# Designing a minibinder against UPF0102 protein EGM51_06610

The target is UPF0102 protein EGM51_06610, from the PVC group.

Target sequence: MRKWIERLFRHKTETAHLQAGKWGEKQAVRFLKARKWKIIGKRVRSGKHDELDIIADDGNALVFVEVKTRKNEDFGRPFSAVNKEKRRRLSRAAVNYLKKKNAKPDYIRFDVIEVIGRPGGDPEIRHIENAFPLDPAYSLWW

Starting binder sequence: SEAYIAYLERRIDILQGIFTALEARKNALLAAIEEVFEEIDDVDPGSEEHEELEAREEALDDQLQATIRRMDVVTEQLFTLFAELEEAKQ

Predicted starting complex, target first:
């Protein structure tokens, strides 16, 4: 009984996370499309353990967009920066993506989109352009 | 009663089997969706093949969400039956 109760709670936790993540990504894509950005990719795998949430073209830059979904009850808190380890992982993922595609865009940047709300509701969207630079451990030749 | 306990235990056993099958289906759908994303990465945006892969991902996601909703129903049923079984055994 106890092991089954733990298994059932794990299911609820895992699926709540999956549903929130999927909803947040859909809202971010909708937001960017409404602004006439071209969506190049979604949930793009880069290497064995890295994933890029959204890759988009805003007309001037190739933009790597990280999506963060959070509850409205955190309203009013300062925007939480992407931590240094995550920035490095995203930088690695972006460079590997560019190499795989043999892509040499004139400009790249990293944006964050915060999606505030719950699945099924109307979100509040915060778009932080140029949220962090490419990690110094990585460089582009061109 | 003993008959009621046996009834609850049969219901629990059946639902545990259904949950296990749904969990396996969920994991298979997650893996299939991952494979579609890998295929999309190698296909030209705007091509007919790209559109077909996006439609396939959407169909797989619909099946995934339906499976999850079914698992949620079974989960609530199992919680209820576990509580009833504990009470009946007192």
């Amino acid at each position: 009984m106890r092991k089954w109760i733990e298994r059932l709670f794990r299911h609820k936790t895992e699926t709540a996370h999956l549903q929130a993540g999927k909803w947040g990504e859909k809202q971010a894509v909708r937001f960017l499309k409404a602004r006439k950005w071209k969506i190049i990719g979604k949930r793009v795998r880069s290497g064995k353990h890295d994933e890029l949430d959204i890759i988009a073209d805003d007309g001037n830059a190739l933009v790597f967009v990280e999506v963060k979904t959070r509850k409205n009850e955190d309203f009013g808190r300062p925007f939480s920066a992407v931590n240094k380890e995550k920035r490095r992982r995203l930088s690695r993922a972006a460079v590997n993506y560019l190499k795989k595609k043999n892509a040499k865009p004139d400009y790249i940047r990293f944006d964050v989109i915060e999606v505030i709300g719950r699945p099924g509701g109307d979100p509040e969207i915060r778009h932080i352009e140029n949220a962090f630079p490419l990690d110094p451990a990585y460089s582009l030749w061109w | 009663s003993e008959a009621y306990i046996a009834y609850l235990e049969r219901r629990i056993d059946i639902l545990q089997g259904i949950f296990t099958a749904l969990e396996a289906r969920k994991n298979a759908l997650l893996a299939a969706i991952e494979e579609v994303f890998e295929e999309i990465d190698d296909v030209d945006p705007g091509s007919e093949e790209h559109e077909e892969l996006e439609a396939r991902e959407e169909a797989l996601d619909d099946q995934l969400q339906a499976t999850i909703r079914r698992m949620d129903v079974v989960t609530e049923q199992l919680f209820t039956l576990f509580a009833e079984l504990e009470e009946a055994k007192q």

All structures and changes in binding described here are computed predictions, unconfirmed by experiment.

## Threonine 75 to isoleucine, glutamate 86 to phenylalanine

In the starting binder, the first working design, Thr75 rests against the target's Leu8 and Lys12, while Glu86 has no lasting contact. What if both become hydrophobic?

Predicted binding is about the same, so neither substitution is kept. Ile75 also reaches the target's His11, to no evident benefit, and Phe86 finds no partner.

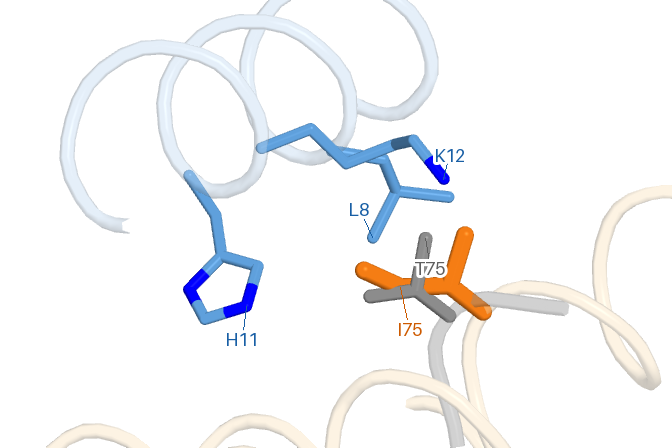
Threonine 75 to isoleucine, with the old side chain gray, the new one orange, and target Leu8, His11 and Lys12 blue. These views use one predicted model apiece and draw its polar contacts as dashes; the discussion ignores those that don't recur across predictions.

## Glutamine 16 to phenylalanine, threonine 75 to valine

The binder's Gln16 lies against target Trp4, and its Thr75 against target Leu8 and Lys12. How do nonpolar replacements fare?

The pair is predicted to weaken binding and is dropped. Both positions keep their partners, but binder Phe19 loses Trp4, perhaps displaced by the new ring.

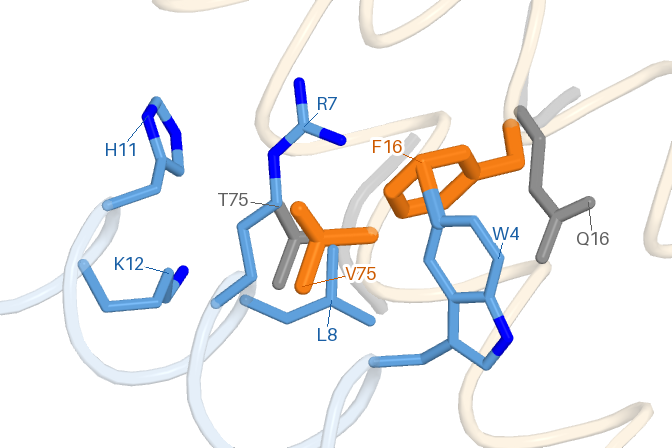
Threonine 75 to valine and glutamine 16 to phenylalanine, with target Trp4, Leu8 and Lys12.

## Phenylalanine 19 to glutamine, phenylalanine 79 to tyrosine

Binder Phe19 sits among the target's Trp4, Arg7, Leu8 and His11, and binder Phe79 covers the target's Ile5, Leu8 and Phe9. Can these sites take polar groups?

This variant is predicted to weaken binding greatly and is discarded. Gln19 retains Trp4 and Leu8, and Tyr79 only Leu8. Poorer burial of the target helix's hydrophobic face is the likely cause.

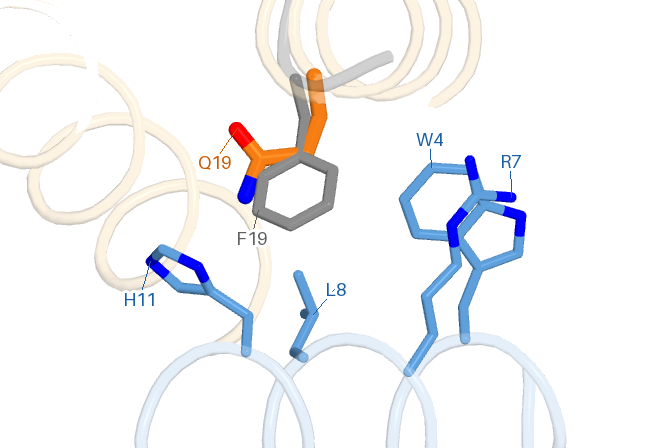
Phenylalanine 19 to glutamine, with target Trp4, Arg7, Leu8 and His11.

## Phenylalanine 19 to isoleucine, aspartate 42 to methionine

What happens when aliphatic side chains replace binder Phe19, which spans the target from Trp4 to His11, and binder Asp42, which pairs with target Lys100?

Binding is predicted to weaken, and the working design stands. Ile19 reaches only Trp4, and Met42 makes no steady contact. Hydrophobicity alone may not replace a broad ring, though the lost salt bridge could also matter.

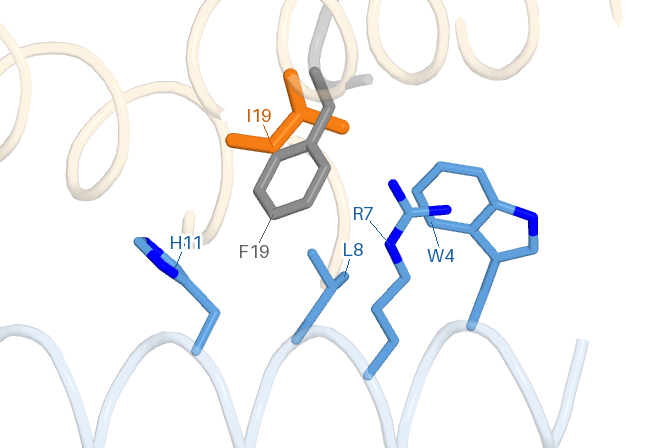
Phenylalanine 19 to isoleucine, with target Trp4, Arg7, Leu8 and His11.

## Threonine 20 to methionine, aspartate 41 to tyrosine

Binder Thr20 hydrogen-bonds to target Arg7, and binder Asp41 forms salt bridges with target Lys100 and Lys101. How do larger, uncharged residues compare?

The prediction hardly moves, and neither is adopted. Met20 leans on target Trp4. Tyr41 keeps a backbone hydrogen bond to Lys101 and lies against both lysines and target Val44 and Tyr97, so new packing may offset the lost polar contacts.

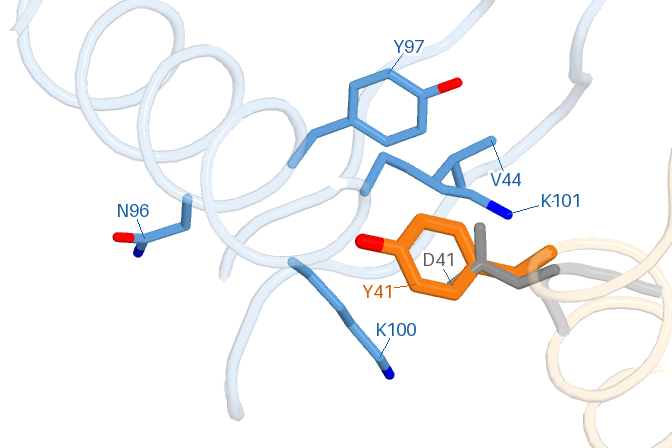
Aspartate 41 to tyrosine, with target Val44, Tyr97, Lys100 and Lys101.

## Glutamate 57 to aspartate, glutamate 76 to aspartate

The binder's Glu57 and Glu76 pair with the target's Lys22 and Lys12, respectively. Does their length matter?

Shortening them leaves predicted binding level, so the glutamates stay. Asp76 still reaches Lys12, while Asp57 loses Lys22, suggesting that the latter bridge contributes little.

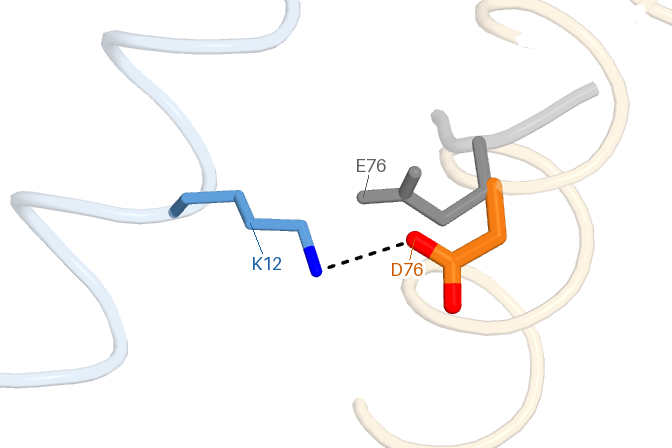
Glutamate 76 to aspartate, with target Lys12.

## Aspartate 61 to alanine, phenylalanine 82 to alanine

Binder Asp61 grazes target Lys22, while binder Phe82 nestles against target Met1, Trp4 and Ile5. What does trimming both do?

It is predicted to weaken binding, and the variant is set aside. Ala61 still grazes Lys22, but Ala82 keeps only a faint contact with Met1. The lost hydrophobic packing is the likelier explanation.

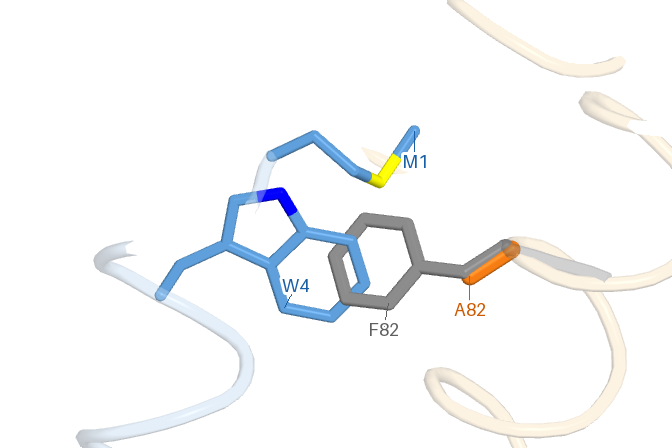
Phenylalanine 82 to alanine near target Met1 and Trp4, with the old binder laid onto the new pose.

## Phenylalanine 37 to aspartate, methionine 71 to alanine

The binder's Phe37 lies along target Arg43, and its Met71 against target His11. What follows from an acid at one site and a methyl group at the other?

Little changes in predicted binding, and neither is kept. Asp37 forms a salt bridge with Arg43, as does binder Glu57, which leaves target Lys22. Ala71 scarcely reaches His11. Charge pairing may compensate for the reduced packing.

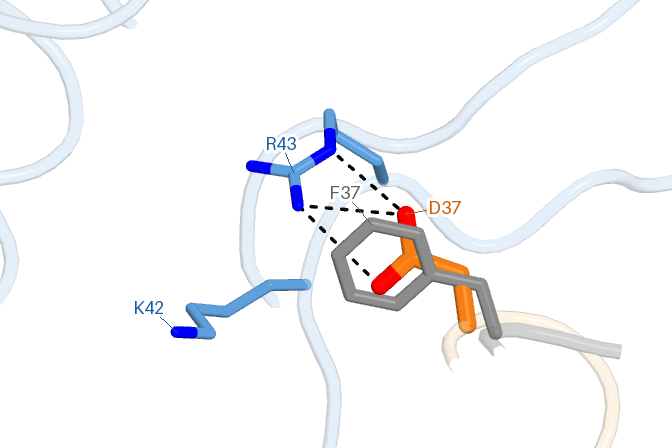
Phenylalanine 37 to aspartate, with target Lys42 and Arg43.

## Threonine 20 to valine, aspartate 72 to leucine

Binder Thr20 and Asp72 hydrogen-bond to target Arg7 and His11, respectively. Would nonpolar residues suit these sites?

Together they are predicted to weaken binding and are rejected. Both bonds vanish, with Val20 touching target Trp4 and Leu72 target Lys12. The earlier Met20 variant lost the Arg7 bond without a net penalty, which tentatively points to Leu72.

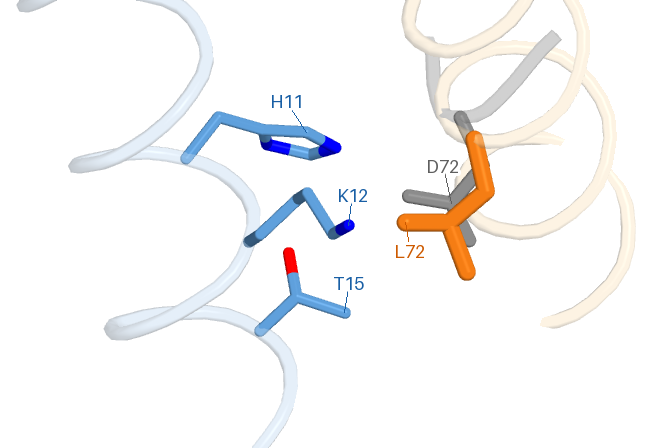
Aspartate 72 to leucine, with target His11, Lys12 and Thr15.

## Glutamate 23 to glutamine, glutamate 57 to tyrosine

How much depends on the charges of binder Glu23, paired with target Arg7, and binder Glu57, paired with target Lys22?

Predicted binding is similar without them, and the working design is retained. Gln23 hydrogen-bonds to Arg7 and Tyr57 to target Arg43, plausibly standing in for the salt bridges.

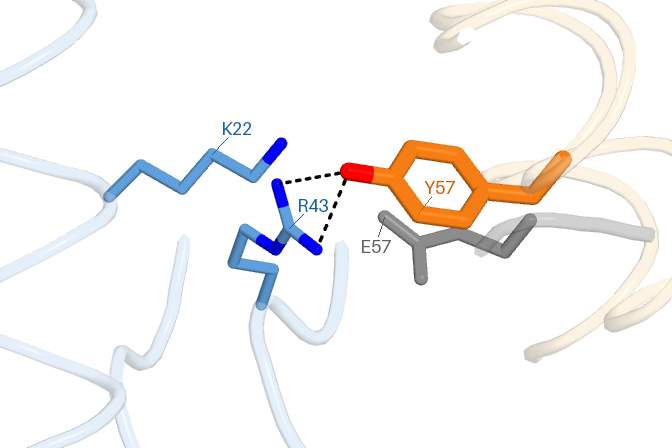
Glutamate 57 to tyrosine, with target Lys22 and Arg43.

## Phenylalanine 82 to leucine, glutamate 86 to leucine

Binder Phe82 covers target Met1, Trp4 and Ile5, whereas binder Glu86 has no steady partner. What does leucine at both positions bring?

Binding is predicted to stay about level, so the variant is not taken up. Leu82 contacts only Met1, and Leu86 remains unengaged. Compared with the alanine variant, this hints that moderate hydrophobic bulk suffices at position 82.

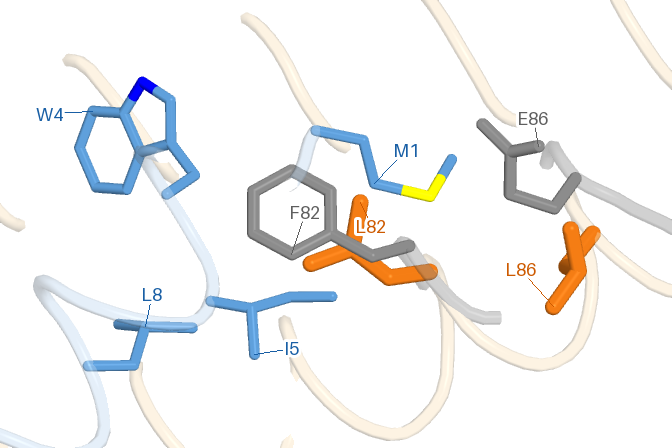
Phenylalanine 82 to leucine and glutamate 86 to leucine, with target Met1, Trp4, Ile5 and Leu8.

## Threonine 20 to aspartate, glutamine 65 to aspartate

Binder Thr20 hydrogen-bonds to target Arg7, and binder Gln65 brushes target Gln19. What if both carry a negative charge?

The substitutions are predicted to strengthen binding, and both enter the working design. Asp20 forms a salt bridge with Arg7 and touches target Trp4. Asp65 hydrogen-bonds to Gln19 and takes over target Lys22 from binder Glu57. Better charge matching probably helps, though neither acid can be credited alone.

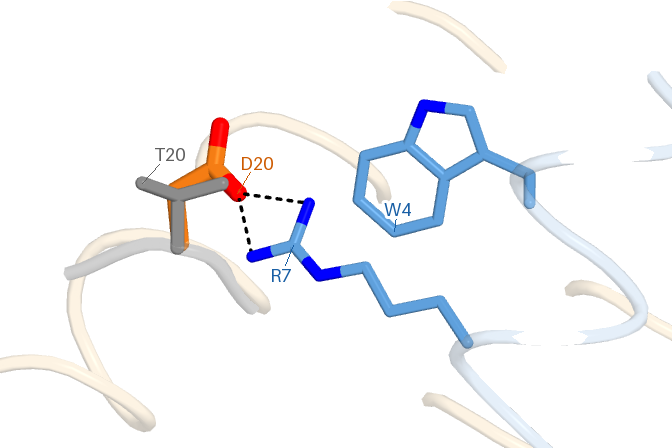
Threonine 20 to aspartate, with target Trp4 and Arg7.

## Glutamate 54 to aspartate, leucine 64 to phenylalanine, phenylalanine 79 to aspartate

Binder Glu54 skims target Lys42, and binder Leu64 skims target Leu18 and Lys22. The binder's Phe79 covers target Ile5, Leu8 and Phe9. What comes of adding one ring, removing another and shortening an acid?

The combination is predicted to weaken binding and is not kept. Phe64 settles against Leu18 and Lys22, Asp54 disengages, and Asp79 takes target Lys12 from binder Glu76. Uncovering the hydrophobic patch probably outweighs the new packing.

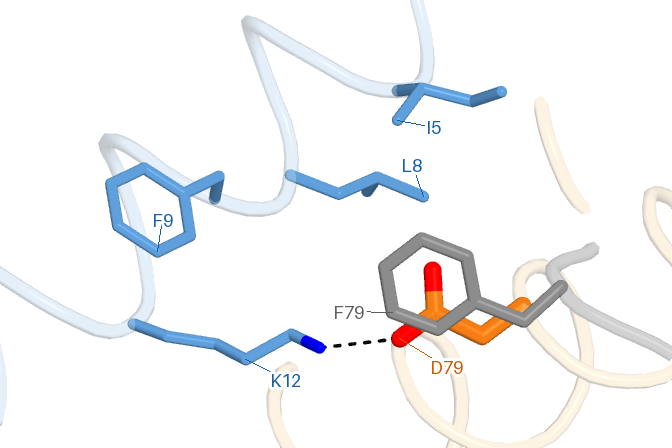
Phenylalanine 79 to aspartate, with target Ile5, Leu8, Phe9 and Lys12.

## Proline 45 to valine, isoleucine 68 to serine, phenylalanine 79 to methionine

Pro45, in the binder's loop, touches target Ile40. On its second helix, Ile68 meets target Thr15, and Phe79 meets target Ile5, Leu8 and Phe9. How does replacing all three turn out?

Binding is predicted to weaken sharply, so nothing carries forward. Val45 keeps Ile40, but Ser68 hardly reaches Thr15 and Met79 misses Phe9. Thinner packing along the second helix may be responsible.

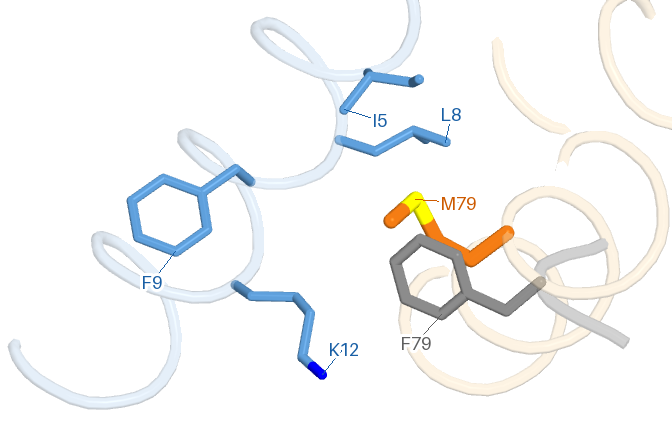
Phenylalanine 79 to methionine, with target Ile5, Leu8, Phe9 and Lys12.

## Leucine 30 to phenylalanine, glutamate 54 to valine, isoleucine 68 to alanine

Binder Leu30 and Glu54 lightly contact target Leu18 and Lys42, respectively, while binder Ile68 rests on target Thr15. What does redistributing their bulk do?

It is predicted to weaken binding substantially, and the working design stands. Phe30 presses against Leu18, Val54 has no lasting partner, and Ala68 only brushes Thr15 and target His11. Another large loss with a small residue 68 suggests that isoleucine's bulk matters, although no variant isolates it.

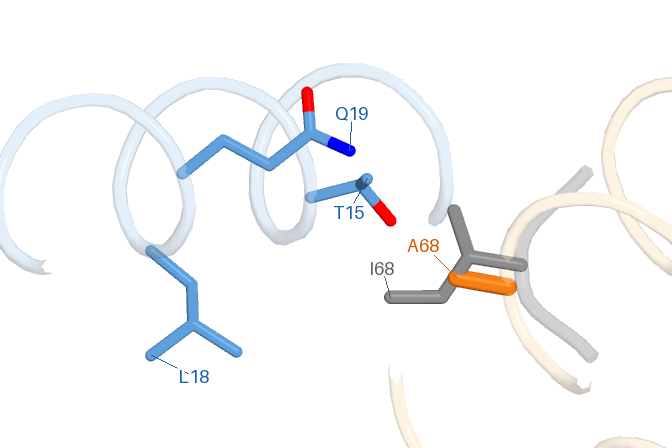
Isoleucine 68 to alanine, with target Thr15, Leu18 and Gln19.

## Proline 45 to isoleucine, methionine 71 to asparagine, threonine 75 to phenylalanine

The binder's Pro45 touches target Ile40, its Met71 target His11, and its Thr75 target Leu8 and Lys12. How does the interface respond to these replacements?

The variant is predicted to weaken binding severely and is dropped. All three positions keep their partners, and Phe75 adds His11. However, binder Ile68 loses target Thr15 and binder Phe79 loses Leu8, as though the new ring wedges the helices apart.

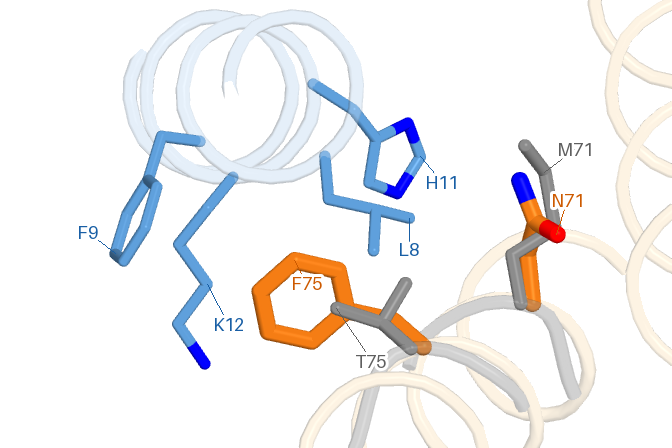
Threonine 75 to phenylalanine and methionine 71 to asparagine, with target Leu8, Phe9, His11 and Lys12.

## Lysine 26 to methionine, glutamate 38 to aspartate, histidine 50 to arginine

Binder Lys26 grazes target His11 and Thr15, binder Glu38 grazes target Arg45, and binder His50 has no steady contact. What effect do substitutions here have?

They are predicted to strengthen binding, and all three join the working design. Asp38 forms a salt bridge with Arg45, Arg50 hydrogen-bonds to the backbone of target Ile40, and Met26 remains marginal. Binder Asp72 loses its bond to His11. Closer engagement of the target's strand region may explain the shared gain.

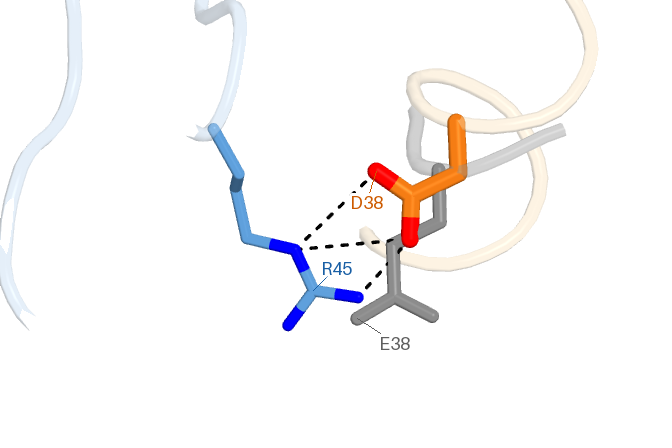
Glutamate 38 to aspartate, with target Arg45.

## Phenylalanine 37 to glutamate, aspartate 61 to tyrosine, phenylalanine 79 to tyrosine

Binder Phe37 now lies against target Lys42 and Arg43, and binder Asp61 pairs with target Lys22 and Lys26. Binder Phe79 still covers target Ile5, Leu8 and Phe9. What does rearranging rings and charges yield?

A large weakening of binding is predicted, and the variant is discarded. Glu37 pairs with Arg43 but sits near the like-charged target Glu51. Tyr61 trades its salt bridges for packing and a hydrogen bond to Arg43. Tyr79 hydrogen-bonds to Phe9's backbone but packs only against Leu8. Each substitution could contribute.

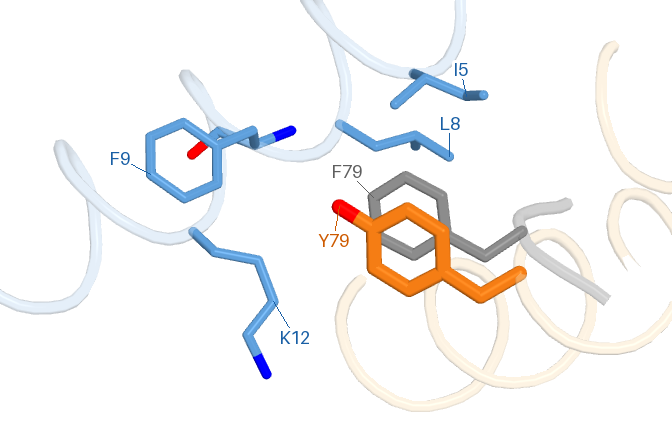
Phenylalanine 79 to tyrosine, with target Ile5, Leu8, Phe9 and Lys12.

## Glutamate 23 to proline, glutamate 76 to alanine

Binder Glu23 and Glu76 form salt bridges with target Arg7 and Lys12, respectively. How do compact, neutral residues compare?

They are predicted to weaken binding and are not kept. Both bridges disappear, and Pro23 touches target His11. Since the Gln23 variant tolerated losing that charge, proline's strain on the helix or the lost Lys12 pairing seems a likelier cause.

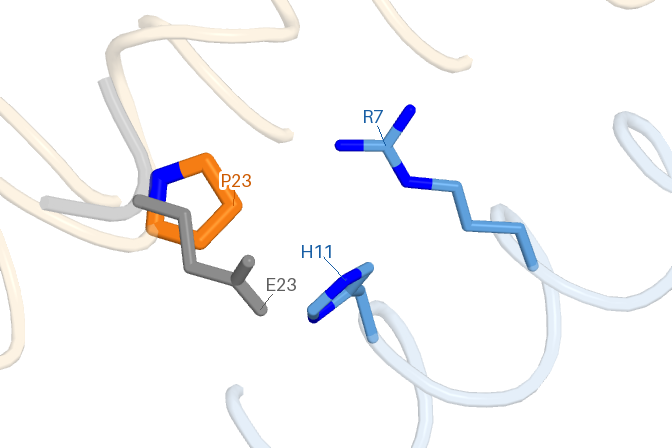
Glutamate 23 to proline, with target Arg7 and His11.

## What this target wants from a binder

The best design combines threonine 20 to aspartate, lysine 26 to methionine, glutamate 38 to aspartate, histidine 50 to arginine and glutamine 65 to aspartate. Together these are predicted to strengthen binding greatly over the start, with a confidently modelled interface.

Final binder sequence: SEAYIAYLERRIDILQGIFDALEARMNALLAAIEEVFDEIDDVDPGSEEREELEAREEALDDQLDATIRRMDVVTEQLFTLFAELEEAKQ

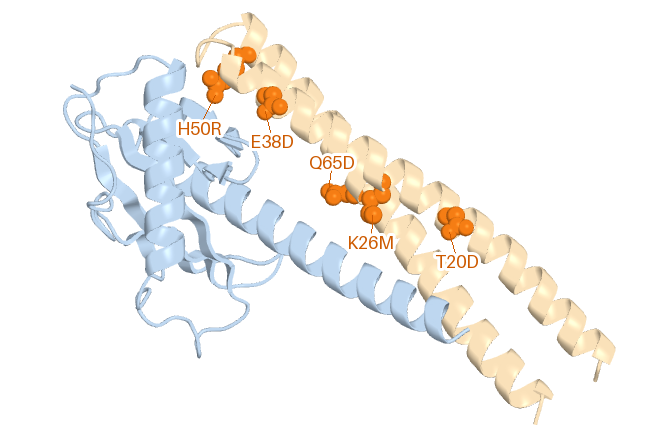
The final complex, with the target pale blue, the binder pale orange and side chains that differ from the start as orange spheres.

The predictions favor hydrophobic cover for the target's N-terminal helix: phenylalanine at binder positions 19 and 79, isoleucine at 68, and phenylalanine or leucine at 82. At position 75, threonine or isoleucine appears to fit.

They also favor acids facing the target's basic residues. Binder Asp20 and Glu23 meet target Arg7, binder Glu76 meets target Lys12, and binder Asp61 and Asp65 meet target Lys22. Farther along, binder Glu34 and Asp38 pair with target Arg45, and binder Asp41 with target Lys100 and Lys101, while binder Arg50 bonds to the target backbone.

The predictions disfavor shrinking binder positions 19, 68 and 79 or making them polar, as well as alanine at 82, a bulky ring at 75 and proline at 23. Because every variant combines substitutions, these preferences for individual positions remain inferences.